Nanobody substitutions against a viral NET domain

The target is a NET domain-containing protein from a viral metagenome, and the sequence used may be a single domain of it.

Target: MDTQTKNPLTEEETPRPPPPPPPPIDVNKLIKKLEKEGMEKTALLNSKEIDDPNIMIHELTKIMTDGDKEFKEKTGRNMTYAEMRAAYG

Starting nanobody: DVQLQESGGGLVQAGGSLRLSCAASGSISSFLFMGWWRQAPGKEREFVARITKKGSTGLADSVKGRFTISIDSAENTLALQMNRLKPEDTAVYYCFAYRLRMYWGQGTQVTVSS

The predicted pose of the binder on its target:
Amino acid sequence: MDTQTKNPLTEEETPRPPPPPPPPIDVNKLIKKLEKEGMEKTALLNSKEIDDPNIMIHELTKIMTDGDKEFKEKTGRNMTYAEMRAAYG
Amino acid sequence: DVQLQESGGGLVQAGGSLRLSCAASGSISSFLFMGWWRQAPGKEREFVARITKKGSTGLADSVKGRFTISIDSAENTLALQMNRLKPEDTAVYYCFAYRLRMYWGQGTQVTVSS
């Protein structure tokens, strides 16, 4: 029965150690890099005055999915929703 | 600035239907396009549907024939009609809109039980 009463904190049983941290990468710096690159690519798309919204949607989606891939390759995980908002709006 | 607010999420049985709405703080006609993405726990974000200012639509293959995207100009809302729902449609659904940049809503949970 898992009726866990609080155990004294003066001794500890060591549980399985947490997994090692991912490689040394500054996630906030990566998000800002992706935001900057995304804004630059979006500004370039806007300057082309593309008439076909389907082309714009495709190109904007590609910016985001390429950024998602880079994030996953460098961090080993997907962006959280908050990180996606910070990078892409 | 633009704010997007989703509504209409909830729990529904497989085979059922649900209609999501997204209200925008500004005129919806000002966006070049709007749409829906979704994200299930532990999975990548997935495009669902989009609609352009001129009414052209595009849907993901996984939802074609089951979902319909539309704009209600009178209510200034974007809608996603979801029919024949499956458990794999369970996700948080996010409204998005584009005008010089992307805007995103906070999401609404859709849960499809068998």

The site is mostly helical. It includes the target's nonpolar P53, M56, I57, L60, M64 and M84, along with its T42, N46, D51, Y81, R85, Y88 and terminal G89. Numbering is sequential along each chain, not an antibody scheme.

All structures and outcomes here are computed, and confirming them would take experiments. Each variant alters the template, the best nanobody so far, and replaces it only if predicted to be better.

What does F33->L/R101->L do to the starting nanobody?

Prediction: The variant is neutral. In CDR1, F33 lies against the target's M56, I57 and L60, while the smaller leucine reaches only I57. The binder's F96 picks up L60, which may compensate. In CDR3, residue 101 only grazes the target, before and after.

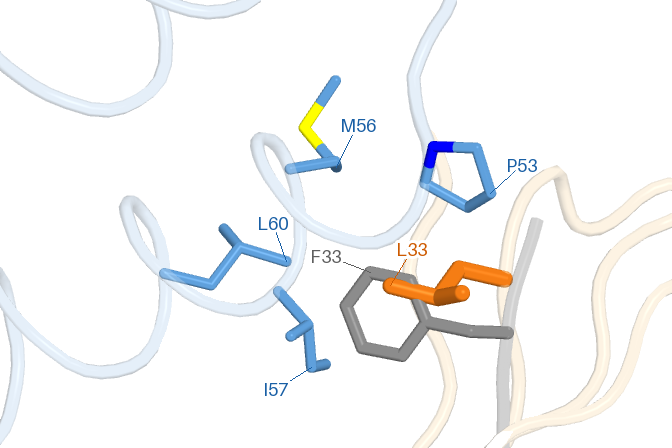
F33->L beside target P53, M56, I57 and L60, with the old side chain gray, the new one orange and target residues blue. In every panel, a dashed line is a polar contact in that particular model; a bond that most other predictions lack is treated as absent in the text.

How does S56->G/R101->K fare?

Prediction: No appreciable change is expected. The binder's residue 56, in CDR2, has no lasting target contact in either form, and lysine at 101 gives up only a faint touch on target G89.

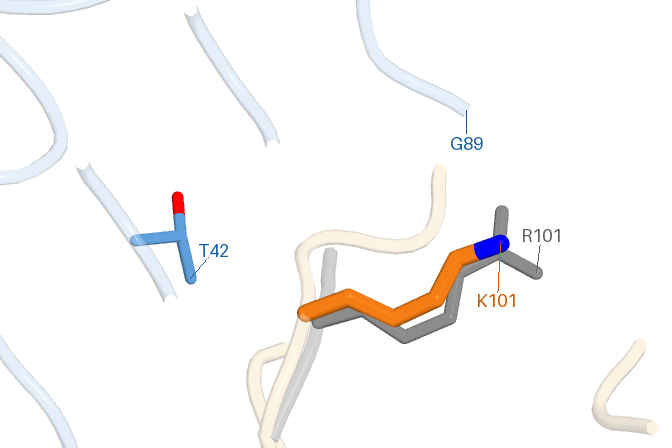
R101->K with target T42 and G89.

What follows from L32->Y/Y98->H?

Prediction: These substitutions are neutral together. CDR1 residue 32 loses contact with target P53 and M56. In CDR3, histidine at 98 lets go of target T42 and M56 but still meets L60 and hydrogen-bonds to N46, so a smaller polar ring seems adequate.

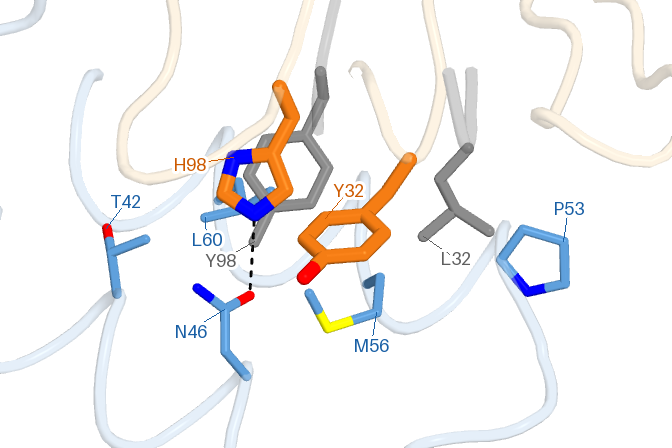
L32->Y/Y98->H with target T42, N46, P53, M56 and L60.

What is the effect of F33->P/S56->R?

Prediction: The pair is deleterious, and no reliable bound arrangement emerges. Proline removes the ring that covers target M56, I57 and L60 and may distort the backbone, although the new arginine in CDR2 could also contribute.

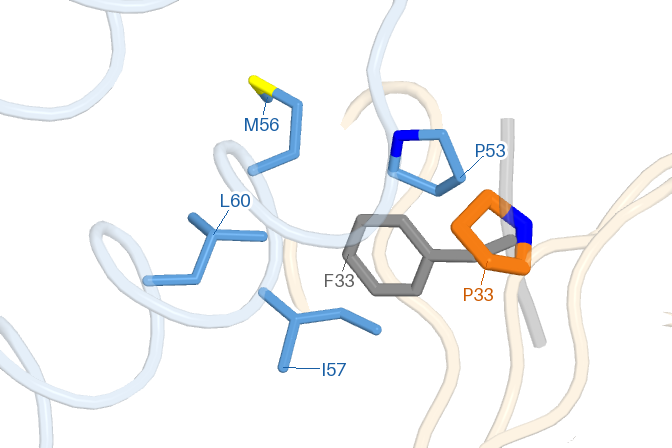
F33->P with target P53, M56, I57 and L60.

How does F33->M/R101->I compare with the template?

Prediction: It comes out about even. Methionine keeps target M56 and I57 and trades L60 for P53, suggesting that a flexible nonpolar chain can stand in for the ring. Isoleucine at 101 merely brushes target T42.

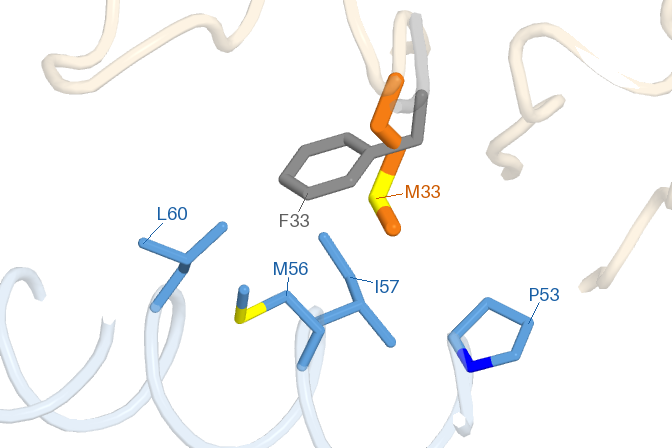
F33->M with target P53, M56, I57 and L60.

What happens with T52->G/R101->K?

Prediction: The effect is neutral. T52 in CDR2 rests on target P53, which glycine hardly reaches, and K101 makes no stable contact. The threonine contact appears dispensable, perhaps offset by the binder's F96 now meeting target I57.

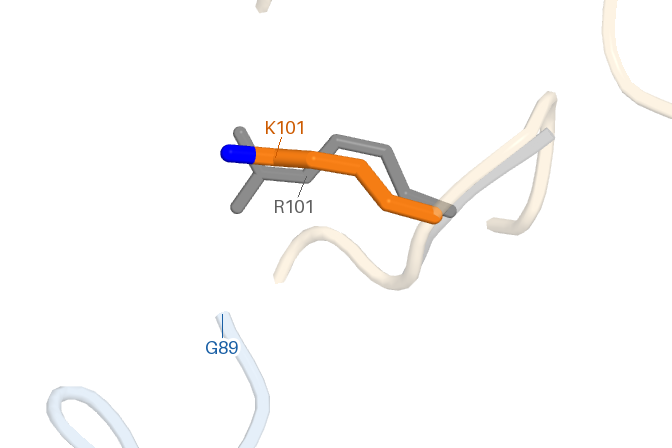
R101->K with target G89.

What does F33->V/R50->N do?

Prediction: This variant is also neutral. Valine retains only target M56. In CDR2, asparagine at 50 stays against target I57 but lacks arginine's hydrogen bond to N54, so that bond seems unnecessary here.

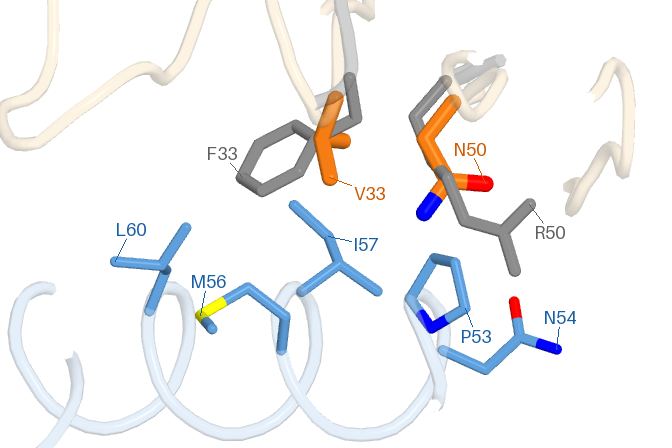
F33->V/R50->N with target P53, N54, M56, I57 and L60.

How does L32->Q/M102->Q fare?

Prediction: It is strongly beneficial and becomes the template. Q32 leaves target P53 and M56, while Q102 in CDR3 keeps target M64 and adds L60. The binder's framework R45 loses its salt bridge to target D68. Glutamine may suit an exposed position 32 or fit well at 102, but the contacts do not clearly explain so large a gain.

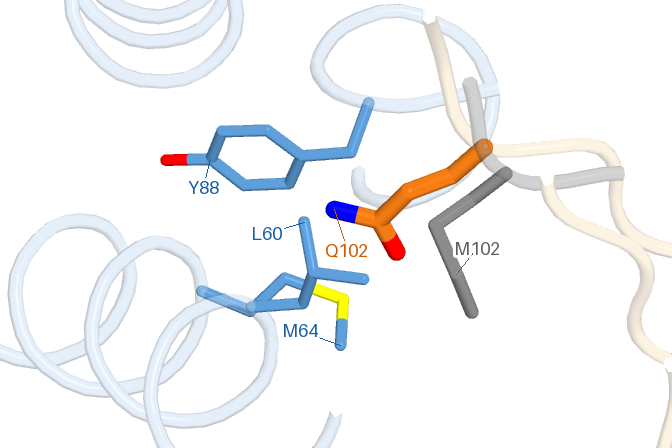
M102->Q with target L60, M64 and Y88.

What does Y98->F/Q102->A do to this template?

Prediction: The substitutions are strongly deleterious. Phenylalanine preserves contact with target T42, M56 and L60 but has no hydroxyl to bond with N46. Alanine falls short of target L60 and M64, and the binder's Y94 and G105 part from target Y81. Either substitution could be responsible.

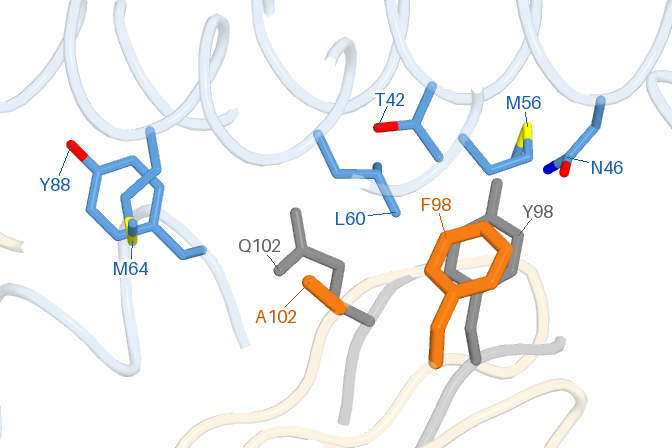
Y98->F/Q102->A with target N46, M56, L60 and M64.

What is the effect of F33->L/L100->R?

Prediction: A deleterious effect is expected. L33 keeps target I57 but loses M56. Residue 100 in CDR3 still bonds to target N46 through its backbone. Since F33->L was tolerated earlier, the added charge is the likelier cause, though the template has since changed.

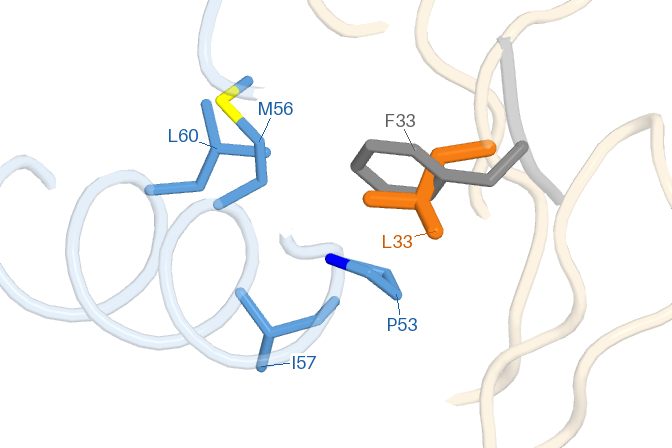
F33->L with target P53, M56, I57 and L60.

What follows from R50->K/T52->I?

Prediction: The variant is strongly deleterious and cannot be placed confidently on the target. In the template, R50 lies along target P53 and I57 and bonds to N54, while T52 also meets P53. Lysine keeps the charge, so arginine's shape may matter, or isoleucine may fit poorly.

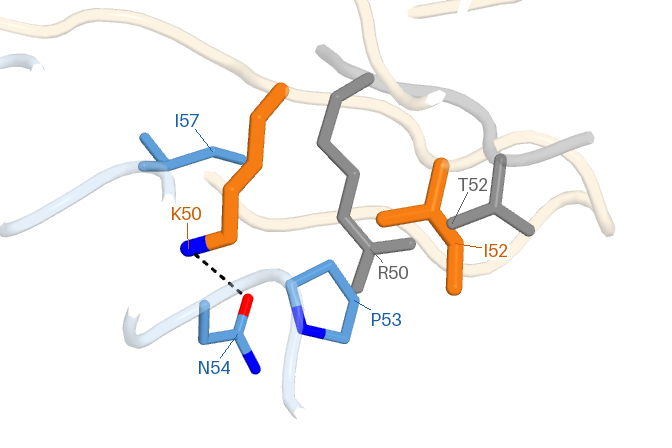
R50->K/T52->I with target P53, N54 and I57.

How does R50->Y/L100->M compare with the template?

Prediction: This pair is markedly deleterious. Tyrosine covers target P53 and I57 without bonding to N54, and M100 keeps the backbone bond to target N46. Farther off, the binder's Y94 and G105 lose target Y81 and its W104 loses target G89, suggesting an unfavorable shift of the framework.

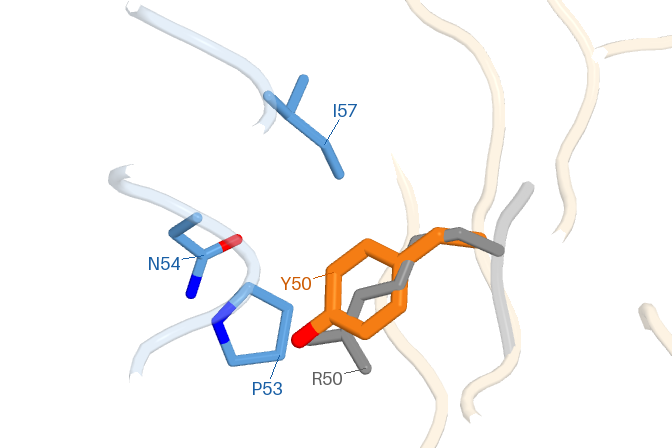
R50->Y with target P53, N54 and I57.

What happens with I28->V/Y103->F?

Prediction: The variant is beneficial, and both substitutions carry forward. CDR1 residue 28 has no persistent target contact, and CDR3 residue 103 only skims target G89 with either ring. The binder's R45 gains contact with target Y81, but the reason for the benefit is unclear and may be indirect.

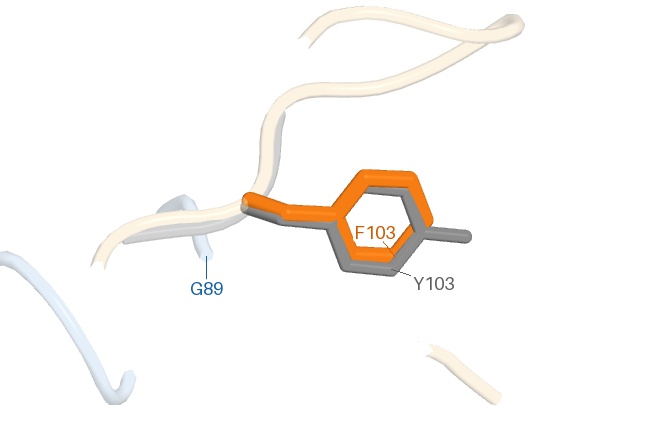
Y103->F with target G89.

What does F96->W/Q102->W do?

Prediction: The two CDR3 tryptophans are strongly deleterious together. W102 extends beyond target L60 and M64 to T42, I63 and Y88, while residue 96 stays marginal. However, the binder's F33 loses target M56, its R50 loses P53 and its R45 loses Y81. The added bulk may pry other parts of the interface loose.

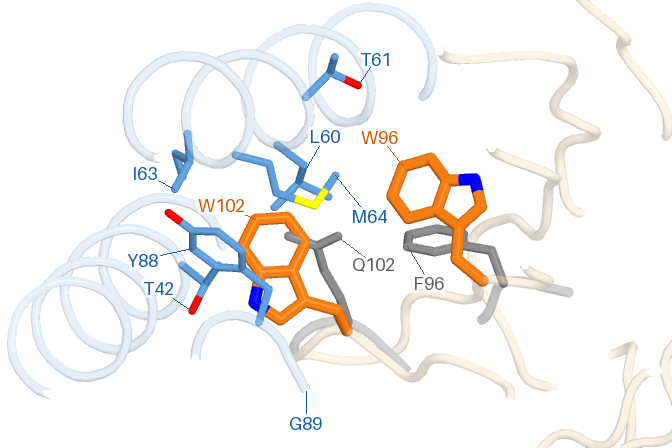
F96->W/Q102->W with target T42, L60, I63, M64 and Y88.

How does F33->L/R50->S fare?

Prediction: A large deleterious effect is expected. Leucine trades target M56 for P53, and serine keeps target I57 but loses P53 and the N54 bond. Shrinking both residues may leave this patch poorly covered, yet F33->V/R50->N was neutral on the starting design, so size alone cannot explain it.

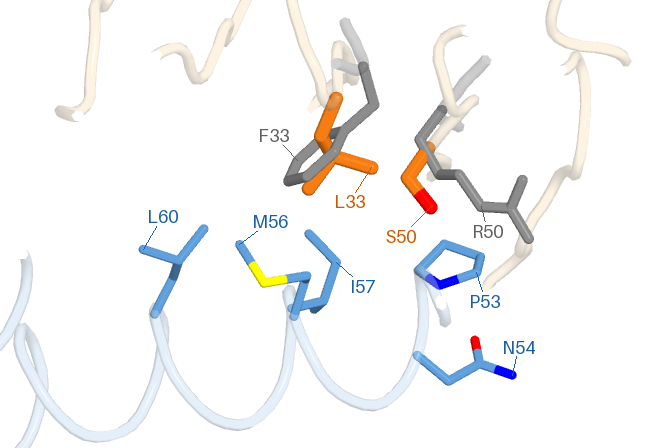
F33->L/R50->S with target P53, N54, M56 and I57.

What is the effect of T52->W/Q102->M?

Prediction: The pair is beneficial and gives a new template. W52 spans target P53 and M56, where threonine meets only P53. The restored M102 holds target L60 and M64 and adds Y88. Broader nonpolar contact at either position plausibly outweighs losing R50's bond to target N54 and Y98's contact with target T42.

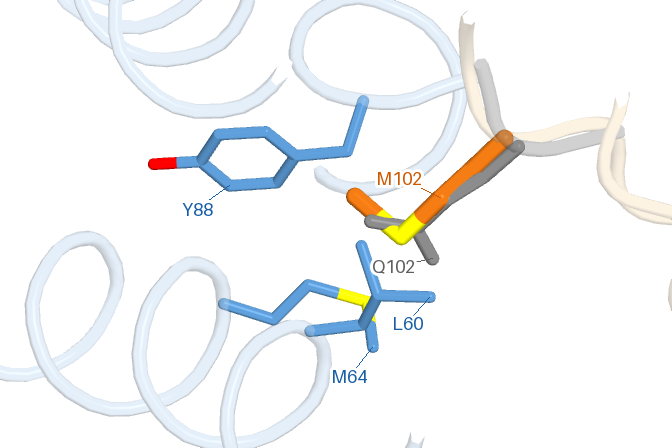
Q102->M with target L60, M64 and Y88.

What follows from Y98->F/M102->L?

Prediction: The outcome is strongly deleterious. F98 touches target T42, M56 and L60 but forfeits the N46 hydrogen bond. Branched leucine keeps target M64 and loses L60 and Y88, and the binder's W52 slips off M56. Because Y98->F again accompanies a change at 102, its own cost is uncertain.

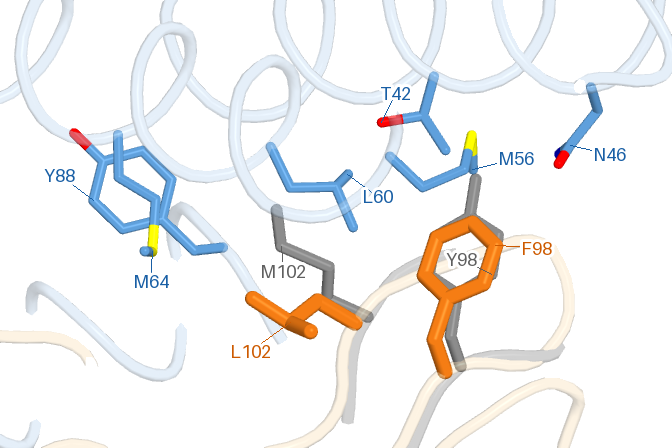
Y98->F/M102->L with target N46, M56, L60, M64 and Y88.

What happens with F96->L/M102->E?

Prediction: The variant is strongly deleterious, and the nanobody docks differently. L96 loses a light touch on target L60, while E102 meets target I57 instead of L60, M64 and Y88. A negative charge is probably costly to bury against that nonpolar surface.

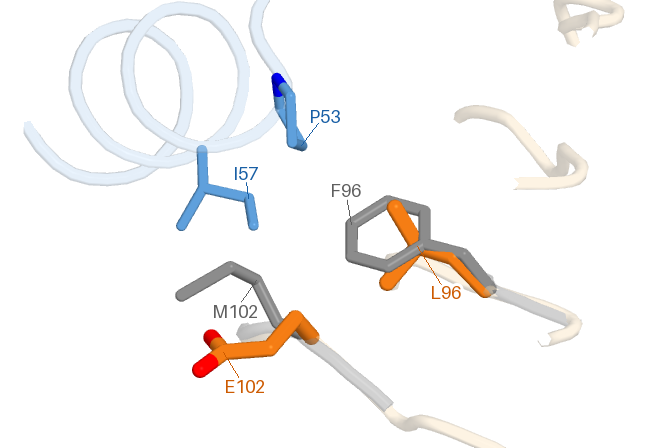
F96->L/M102->E with target P53 and I57, the old binder laid onto the new pose.

The best design overall is the template carrying I28->V/L32->Q/T52->W/Y103->F, with residue 102 back at its original methionine. It is predicted to be far better than the start, and its interface is modelled with confidence.

Final nanobody: DVQLQESGGGLVQAGGSLRLSCAASGSVSSFQFMGWWRQAPGKEREFVARIWKKGSTGLADSVKGRFTISIDSAENTLALQMNRLKPEDTAVYYCFAYRLRMFWGQGTQVTVSS

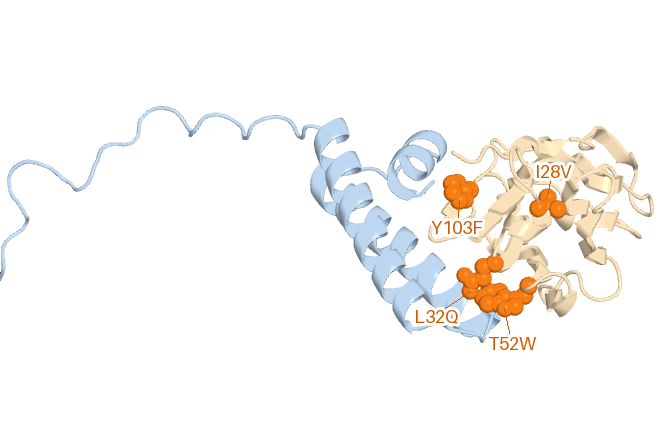
The final complex, with the target pale blue, the binder pale orange and side chains that differ from the start as orange spheres.

Against this target, the predictions favor covering its nonpolar stretch from P53 to M64 with the binder's F33, R50, W52, Y98 and M102. Polar contacts flank that core: the binder's K53 pairs with target D51, and its Y98 side chain and L100 backbone bond to target N46. The framework contributes too, with W104 against target M64, M84, R85 and G89, and Y94 and G105 at target Y81.

In the binder, the favored choices are a ring able to hydrogen-bond at 98, an unbranched, uncharged methionine or glutamine at 102, and a nonpolar side chain at 33. Arginine is the safest at 50. Tryptophan at 52, glutamine at 32, valine at 28 and phenylalanine at 103 all belong to beneficial pairs. The predictions argue against proline at 33, phenylalanine at 98, arginine at 100, replacing F96, and tiny, branched, very bulky or acidic residues at 102. Since every substitution comes paired with another, each single-position preference remains an inference.